Fitting an antibody to the helical face of a winged-helix domain

A helix that carries charged and greasy side chains next to each other poses an awkward problem: a binder has to cover the hydrocarbon without leaving buried charges short of partners. This site, on an ArnR1-like winged helix-turn-helix domain-containing protein from unclassified Nitrososphaerota, was such a surface, and the binder was an antibody Fv.

The target sequence: MQAGKLDIVAAILQSCSSPAGSSKKELRSKTNIGIKQLNELLKMMEAKNLISKSAPDSGRDRITLKITERGIKFLVMYDAVKMKYLTASSST

The starting design: VH: QVQLQQSGPEDVKPGASVKISCKASGYSITSKDYYWNWVKQSPGKGLEWLAHINHKGITDYNPSLKSRATLTVDKSSSTVYLELRSLTSEDSSVYYCARAYVPSSYSYLDYWGQGTTVTVSS VL: DIVMTQTPSSLPVSLGDQASISCRSSQSLNFNDSLKYLEWYLQKPGQSPKLLIYKASNRASGVPDRFSGSGSGTDFTLKISRVEAEDLGIYYCFQSLGLPATFGAGTKLELK

Folding the sequences together gives this model.
């Protein structure tokens, strides 16, 4: 796995945890990766039940991506690993 | 109405394996909205979450099982199985199955089986 | 593992008393302000556990309104306004945010 792939997955999950979820356009902007790479990551993440597609809510055919329960557990574990290997709690 | 019916009691020797079942009736096990969980209750030690499985076979296990457990699902019979291997006296417990309703951002254990007693004795 | 600490371990009561059970977690159980991954279960003698409260404060279907849950972060409370005989048993708090999910050690509600 290339450096930062786990961090990119976490960033996708964090964006998808908002009440409205996230669109692909939002995820491209936040992750700054190519569309082909993003699509491959999203397919893998959906297959592992970390995200799910939401039905379109508007008259547009835009698909929203939302975090799943398993995705939330991934973020909790991801944050715990970072906390274990850092000298201080999250700084604010 | 959902009912979870578990297999009957098991009396086994140390080192053996046991496979216990949990059959869902009144509901299809293939729904994406549910995880099927196993919970252990030891004498005097309360409740311990062990593992869960969904309709696609996606599992998570408590590390306390030390890779001695396997969950499987049989969709045709709406039955979930827990196999425990290399049993010791510490595995003597009541084992519950429980359904978790899992909307996209939260879950809770809304239905429980009657429990299966496993006794490991020499 | 997220450690769940319940107090007291035993709670002797008379029927009609108010009862209060505390549950503390080693990590926050909030994912956000509205999602609190804390549940309460009751196990009556000879029975399987039953869900009482989910999301810290929501009563499950069929649970009487004398049961109320409250709390946030790491501190949670279950209250019973007037204890009835059917309320006796062992109460467990449960967190489903971390992996593994974990239970408290239980609180036995029993008659004096």
């Amino acid at each position: 796995m290339q450096a930062g792939k786990l961090d990119i997955v976490a960033a996708i999950l964090q964006s998808c945890s908002s009440p409205a979820g996230s669109s692909k356009k939002e995820l491209r902007s936040k992750t700054n990766i190519g569309i082909k790479q993003l699509n491959e990551l999203l397919k893998m993440m959906e297959a592992k039940n970390l995200i799910s597609k939401s039905a379109p809510d508007s008259g547009r055919d835009r698909i929203t991506l939302k975090i799943t329960e398993r995705g939330i557990k991934f973020l909790v574990m991801y944050d715990a690993v970072k906390m274990k290997y850092l000298t201080a709690s999250s700084s604010t | 109405q959902v009912q979870l019916q578990q297999s009957g009691p098991e009396d086994v020797k140390p080192g053996a394996s046991v496979k216990i079942s949990c059959k869902a009736s009144g509901y299809s096990i293939t729904s994406k909205d549910y995880y099927w969980n196993w919970v252990k209750q030891s004498p005097g030690k309360g409740l311990e979450w062990l593992a869960h499985i969904n309709h696609k076979g996606i599992t998570d296990y408590n590390p306390s099982l030390k890779s001695r457990a396997t969950l499987t699902v049989d969709k045709s019979s709406s039955t979930v199985y827990l196999e425990l291997r290399s049993l010791t006296s510490e595995d003597s417990s009541v084992y519950y199955c429980a359904r978790a309703y899992v909307p996209s951002s939260y879950s809770y254990l809304d239905y429980w089986g009657q429990g299966t007693t496993v006794t490991v004795s020499s | 593992d997220i450690v769940m600490t319940q107090t007291p371990s035993s709670l002797p009561v008379s029927l009609g008393d108010q009862a209060s059970i505390s549950c503390r977690s080693s990590q926050s159980l909030n994912f956000n302000d509205s999602l609190k991954y804390l549940e309460w279960y009751l196990q009556k003698p000879g029975q399987s556990p039953k869900l009482l409260i989910y999301k810290a404060s929501n009563r499950a279907s069929g649970v009487p309104d004398r049961f109320s849950g409250s709390g946030s972060g790491t501190d949670f409370t279950l209250k019973i306004s007037r204890v009835e005989a059917e309320d006796l048993g062992i109460y467990y708090c449960f967190q489903s945010l971390g992996l593994p999910a974990t239970f408290g050690a239980g609180t036995k509600l029993e008659l004096k």

All structures here were predicted, and every binding verdict was computed from them, not measured. Residues are numbered sequentially along each chain, without an antibody numbering scheme. Each step was built on, and compared with, the best design so far, the incumbent.

The first step was light-chain Gly98Trp, in CDR-L3, where glycine only grazed target Lys73 and Val76. Binding-wise, the variant was predicted to be improved, and it became the incumbent. The tryptophan packed against target Val76 and Ala80, probably covering a nonpolar patch that glycine could not. Light-chain Phe31 also reached target Val76 and light-chain Tyr37 reached target Ile72, while light-chain Leu99 left target Met77.

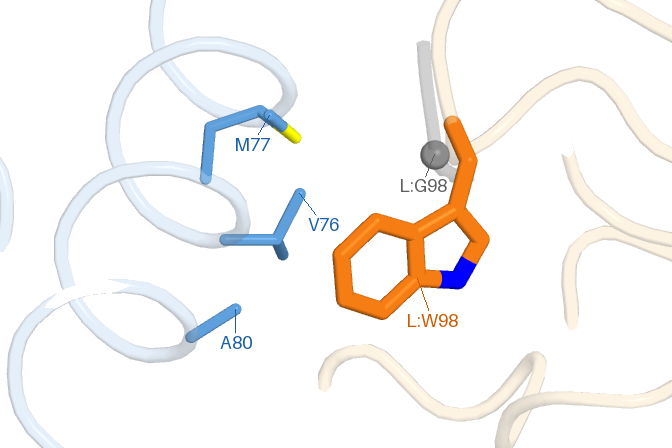
Light-chain Gly98Trp beside target Val76, Met77 and Ala80, with the old side chain gray, the new one orange and target residues blue. These views use one predicted model apiece and draw its polar contacts as dashes; the text follows the consensus of the predictions, so the two can differ.

Heavy-chain Ser105Asn changed a CDR-H3 serine that brushed target Ile67, Glu69 and Ile72. Following this mutation, the antibody was expected to bind more strongly, so it was kept. Asparagine settled against target Ile72, suggesting that a little extra reach helped, even from a polar side chain.

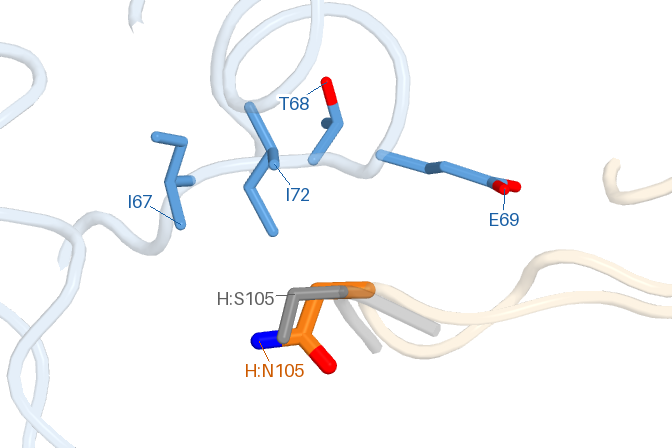
Heavy-chain Ser105Asn with target Ile67, Thr68, Glu69 and Ile72.

Next, heavy-chain Tyr106Phe/Ser107Tyr was combined with light-chain Leu35Tyr. In CDR-H3, Tyr106 had skimmed target Glu69 and Ser107 had hydrogen-bonded to it, while Leu35 in CDR-L1 had just reached target Ile72. The computed verdict was severely detrimental. No reliable binding arrangement emerged. Losing the serine's bond may have mattered, but the mutations could not be judged separately.

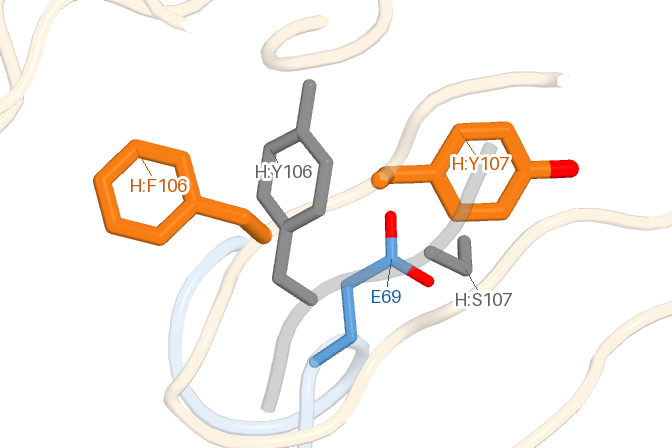
Heavy-chain Ser107Tyr and Tyr106Phe near target Glu69.

Heavy-chain Tyr35Phe/Asn105Ile/Ser107Arg replaced a CDR-H1 hydrogen bond donor or acceptor for target Asn49, the asparagine on target Ile72 and the serine bonded to target Glu69. With these mutations, the prediction went, binding would be badly compromised. The antibody could not be placed with confidence, leaving the blame unassigned.

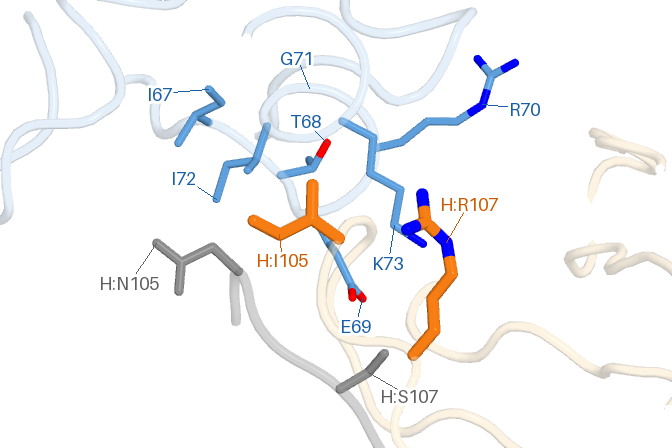
Heavy-chain Asn105Ile and Ser107Arg, overlaid on the earlier pose, along target Ile67 to Lys73.

Heavy-chain His52Lys altered a CDR-H2 residue in marginal contact with target Lys73. Here, modelled binding got much worse. The new lysine formed a salt bridge with target Glu69 but also sat close to the positive target Lys73, and repulsion plausibly outweighed the gain. Light-chain Tyr37 lost its packing on target Glu69, while heavy-chain Ile58 picked up target Lys48.

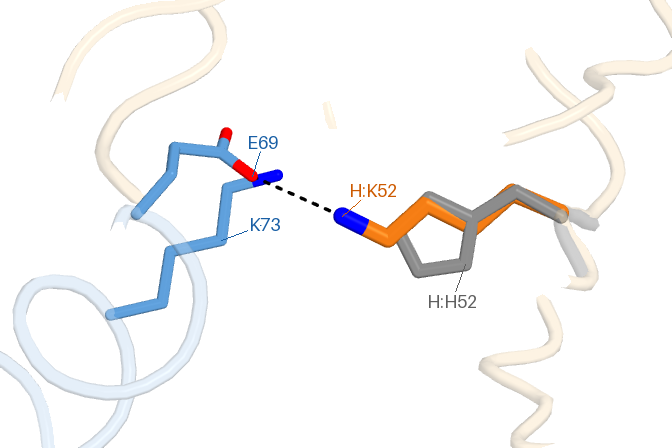
Heavy-chain His52Lys with target Glu69 and Lys73.

Heavy-chain Ser104Gly came with light-chain Ser96Val/Leu97Tyr. Ser104 had grazed target Glu69; in CDR-L3, Ser96 had made a backbone hydrogen bond with target Lys73 and Leu97 had rested on target Val76. Against the incumbent, this set was predicted to leave a far poorer binder, with no dependable pose. Crowding by the bulkier light-chain residues was one possible cause, a looser CDR-H3 another.

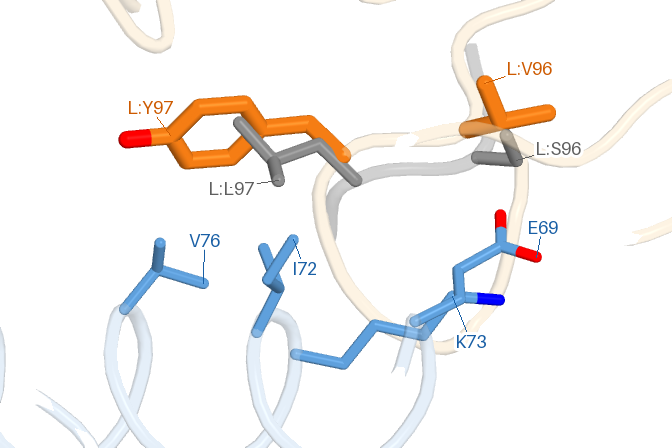
Light-chain Leu97Tyr and Ser96Val, overlaid on the earlier pose, with target Glu69, Ile72, Lys73 and Val76.

Heavy-chain Tyr35Leu/Tyr106Arg with light-chain Leu35Pro changed the hydrogen-bond partner of target Asn49 and the residues lightly touching target Glu69 and Ile72. In predicted binding, the variant was greatly impaired. Its position on the target was uncertain, so contacts offered no explanation.

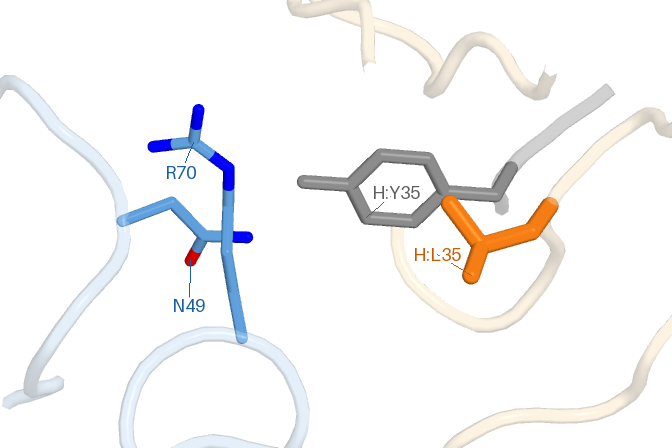
Heavy-chain Tyr35Leu near target Asn49 and Arg70.

Heavy-chain Asp60Asn changed the CDR-H2 residue that formed a salt bridge with target Arg70. After this mutation, the antibody was expected to bind far more weakly, and no trustworthy complex was found. Asparagine has nearly the shape of aspartate without its charge, which suggested that the charge pairing anchored this side of the interface.

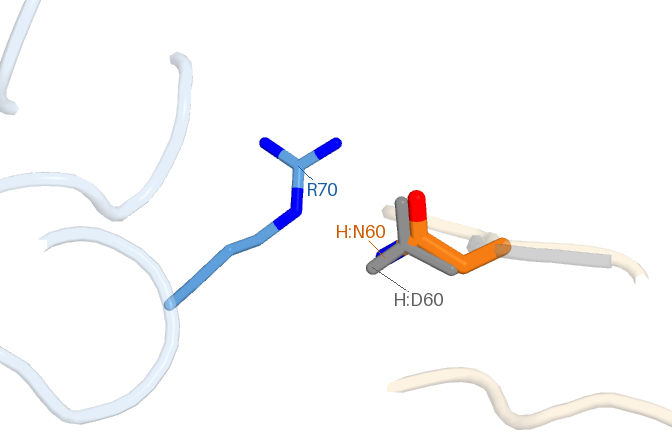
Heavy-chain Asp60Asn, overlaid on the earlier pose, facing target Arg70.

Heavy-chain Asn105Ala trimmed the side chain lying against target Ile72. The computed verdict was detrimental. Alanine still packed there, but it now joined serine in trailing asparagine, perhaps because both were too short to fill the space as well.

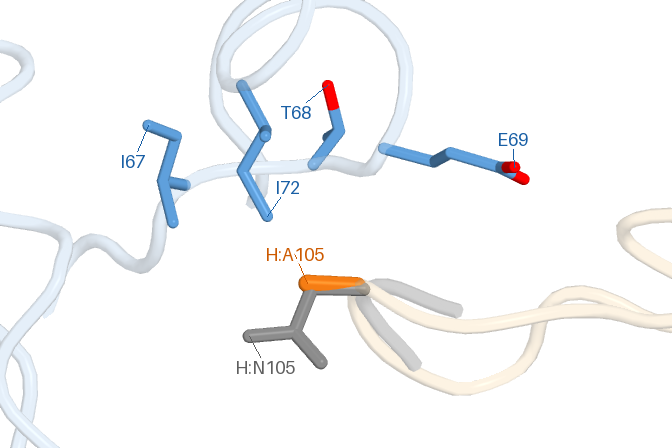
Heavy-chain Asn105Ala with target Ile67, Thr68, Glu69 and Ile72.

Heavy-chain His52Gln was tried with light-chain Phe31Met/Leu97Gln. The histidine had brushed target Lys73, the CDR-L1 phenylalanine had covered target Ser17, Ile72, Leu75 and Val76, and the leucine had lain on target Val76. If these were made, binding would be expected to suffer heavily. No convincing pose resulted. Giving up an aromatic ring and a leucine over greasy surface was a plausible cause, though neither change was tested alone.

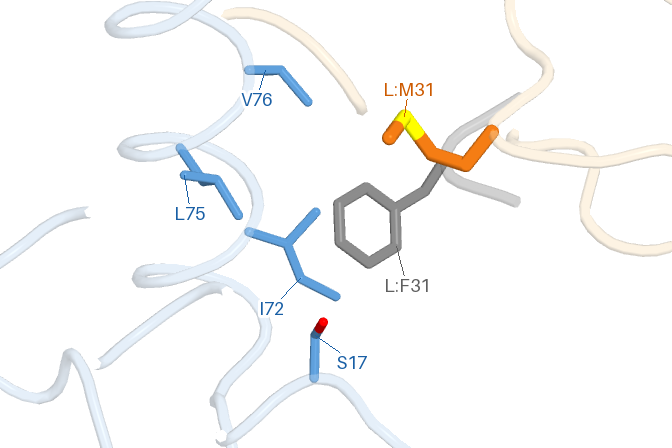
Light-chain Phe31Met, overlaid on the earlier pose, with target Ser17, Ile72, Leu75 and Val76.

Heavy-chain Ser107Asn enlarged the residue hydrogen-bonded to target Glu69. This time, modelled binding got worse. Asparagine only skimmed target Glu69 and Lys73, and heavy-chain Asn105 came off target Ile72. Light-chain Tyr37 gained a hydrogen bond to target Glu69 and heavy-chain Ile58 packed on target Asn49, but these apparently did not compensate.

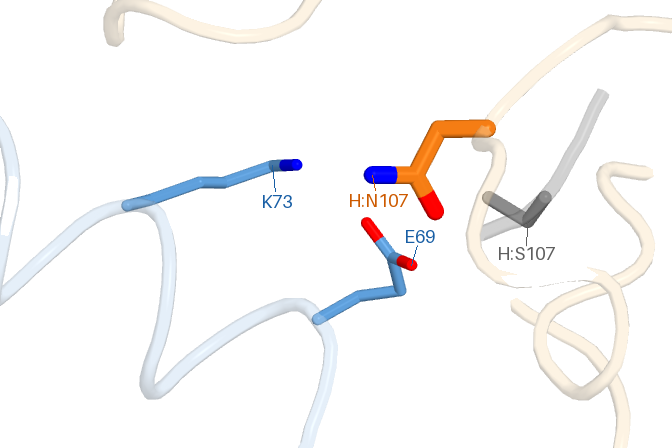
Heavy-chain Ser107Asn with target Glu69 and Lys73.

Heavy-chain Ser107Gln put a longer amide in place of the same Glu69-bonded serine. Relative to the incumbent, it was predicted to give a poorer binder. Glutamine lay against target Glu69 and hydrogen-bonded to target Lys73 instead. Both amides had lost the bond to the glutamate, hinting that a short hydroxyl had the geometry this spot needed.

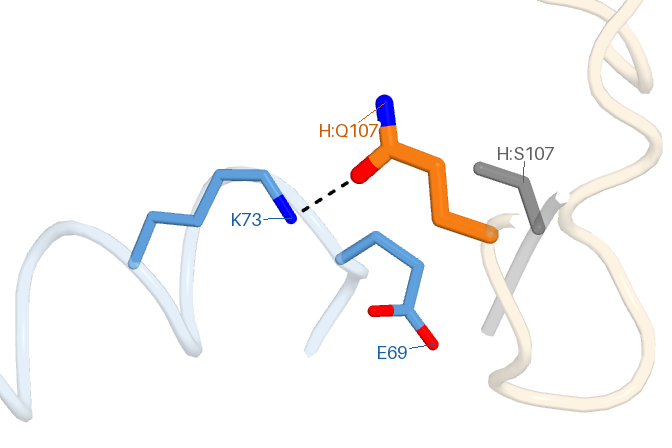
Heavy-chain Ser107Gln with target Glu69 and Lys73.

Heavy-chain Tyr106His swapped a ring that made only glancing contact with target Glu69. As for binding, the variant was computed to be impaired. Histidine touched the glutamate just as lightly, so the contacts did not explain the loss.

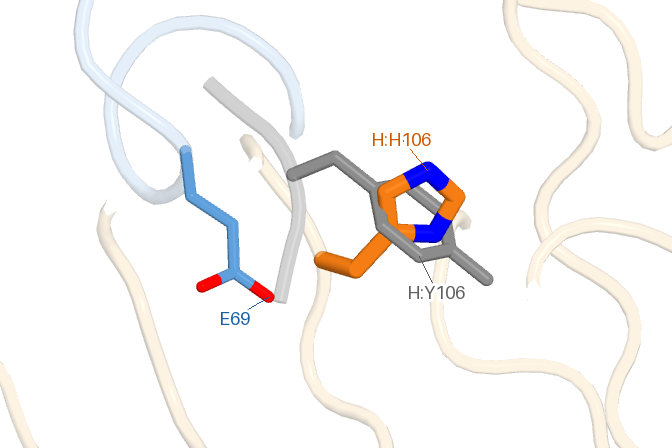
Heavy-chain Tyr106His near target Glu69.

Light-chain Tyr37Phe removed the hydroxyl from a CDR-L1 ring packed against target Glu69 and Ile72. Following this mutation, the antibody was predicted to bind more strongly, and the variant became the incumbent. Phenylalanine kept the same contacts, so they did not account for the gain. Possibly it spared the cost of burying a poorly satisfied hydroxyl.

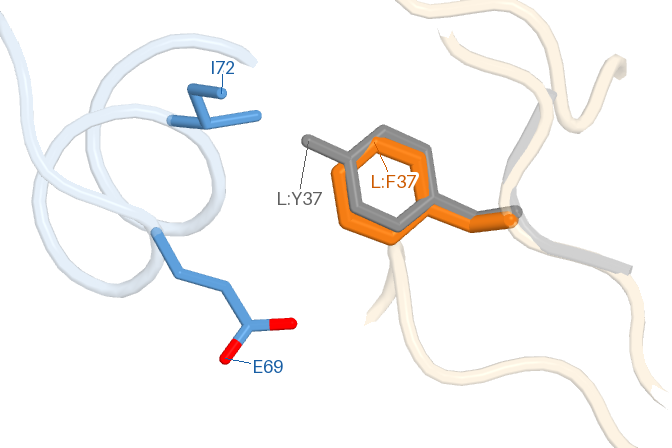
Light-chain Tyr37Phe with target Glu69 and Ile72.

Heavy-chain Ser107Arg was then tried alone, at a position that now held target Glu69 through both backbone and side-chain hydrogen bonds. The computed verdict was strongly detrimental, and the pose became unreliable. Arginine might seem a natural partner for glutamate, but it was probably too long for a serine-sized space and would have brought positive charge near target Lys73. This mutation alone could have accounted for the earlier setback of the combination containing it.

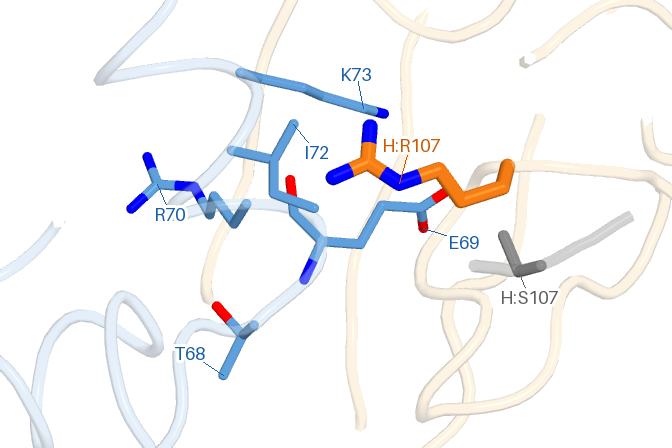
Heavy-chain Ser107Arg, overlaid on the earlier pose, with target Thr68, Glu69, Arg70, Ile72 and Lys73.

Heavy-chain Gly57Leu added bulk at a CDR-H2 position with no consistent target contact. If it were made, the prediction indicated, binding would be essentially untouched, and the incumbent stayed. Leucine found no lasting partner either. Heavy-chain Lys56 gained a hydrogen bond to the backbone of target Glu46, without evident benefit.

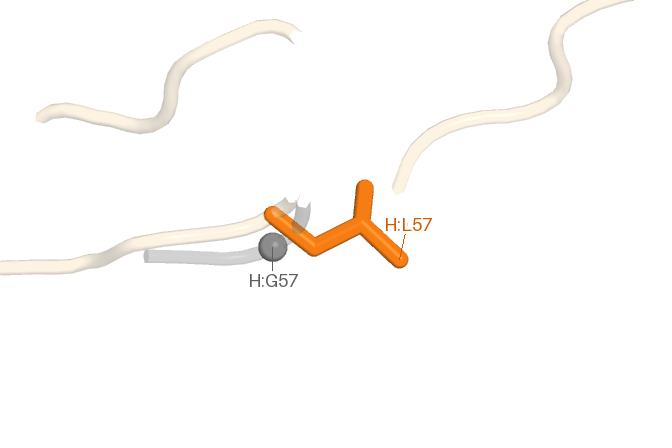
Heavy-chain Gly57Leu, with no target residue close enough to be drawn.

Heavy-chain Tyr35His replaced the tyrosine hydrogen-bonded to target Asn49. Modelled binding stayed about where it was, and the mutation was not kept. Histidine merely brushed target Asn49 and Glu69, while heavy-chain Lys56 again bonded to the backbone of target Glu46. Either the tyrosine's bond was worth little or the new one offset its loss.

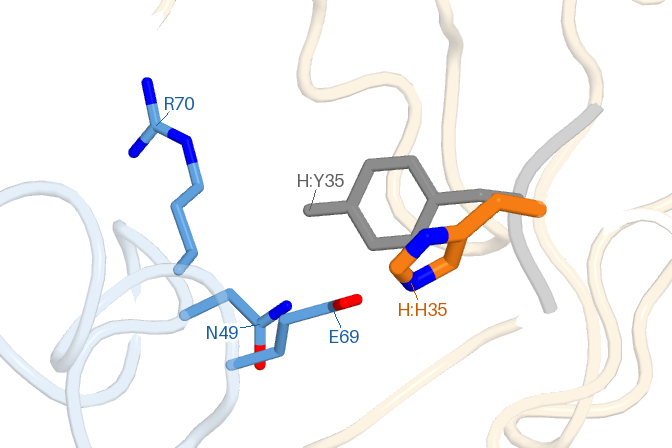
Heavy-chain Tyr35His with target Asn49, Glu69 and Arg70.

Light-chain Asp33Pro/Ser96His/Pro100Val changed a serine that by now only grazed target Glu69 and Lys73, along with CDR-L1 Asp33 and CDR-L3 Pro100, neither in steady contact. Against the incumbent, the set was predicted to make a better binder, and it was kept. His96 hydrogen-bonded to target Glu69 and made a backbone hydrogen bond with target Lys73, while light-chain Leu99 lost its packing on that lysine. Pro33 and Val100 had no regular partners. The histidine offered the most visible explanation, but the others could have helped by reshaping their loops.

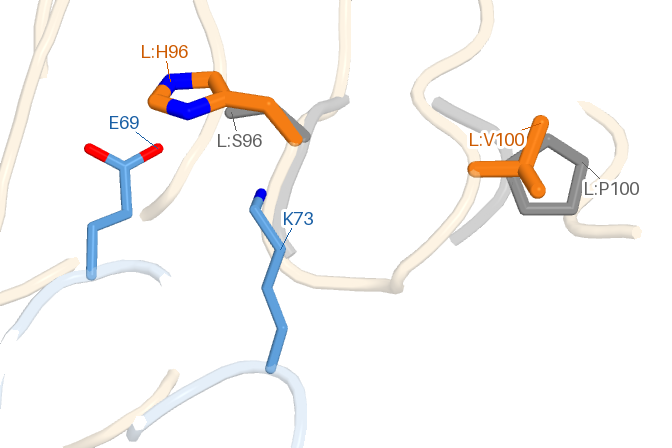
Light-chain Ser96His and Pro100Val with target Glu69 and Lys73.

That variant was the best overall, with a confidently modelled interface and far better predicted binding than the start. It carried heavy-chain Ser105Asn and light-chain Asp33Pro/Tyr37Phe/Ser96His/Gly98Trp/Pro100Val.

The final design: VH: QVQLQQSGPEDVKPGASVKISCKASGYSITSKDYYWNWVKQSPGKGLEWLAHINHKGITDYNPSLKSRATLTVDKSSSTVYLELRSLTSEDSSVYYCARAYVPSNYSYLDYWGQGTTVTVSS VL: DIVMTQTPSSLPVSLGDQASISCRSSQSLNFNPSLKFLEWYLQKPGQSPKLLIYKASNRASGVPDRFSGSGSGTDFTLKISRVEAEDLGIYYCFQHLWLVATFGAGTKLELK

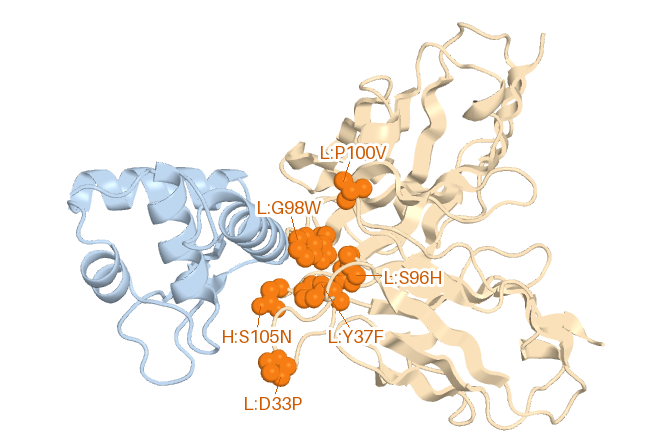
The whole final complex, with the target pale blue, the binder pale orange and side chains that differ from the start as orange spheres.

For this target, the predictions favored hydrophobic cover along Ile72, Leu75, Val76 and Ala80, supplied by light-chain Phe31, Phe37, Leu97 and Trp98, with heavy-chain Asn105 filling in against target Thr68 and Ile72. They favored a negative charge at heavy-chain position 60, opposite target Arg70, with heavy-chain Ile58 packed alongside. Target Glu69 was best served by hydrogen bonds from a small serine at heavy-chain position 107 and, less certainly, light-chain His96. Tyrosine was preferred to histidine at heavy-chain position 106, whereas heavy-chain positions 35 and 57 tolerated histidine and leucine respectively.

The changes to avoid, on these predictions, were neutralizing heavy-chain Asp60, enlarging heavy-chain Ser107, shrinking heavy-chain Asn105 and reaching for target Glu69 with a lysine or arginine so close to target Lys73.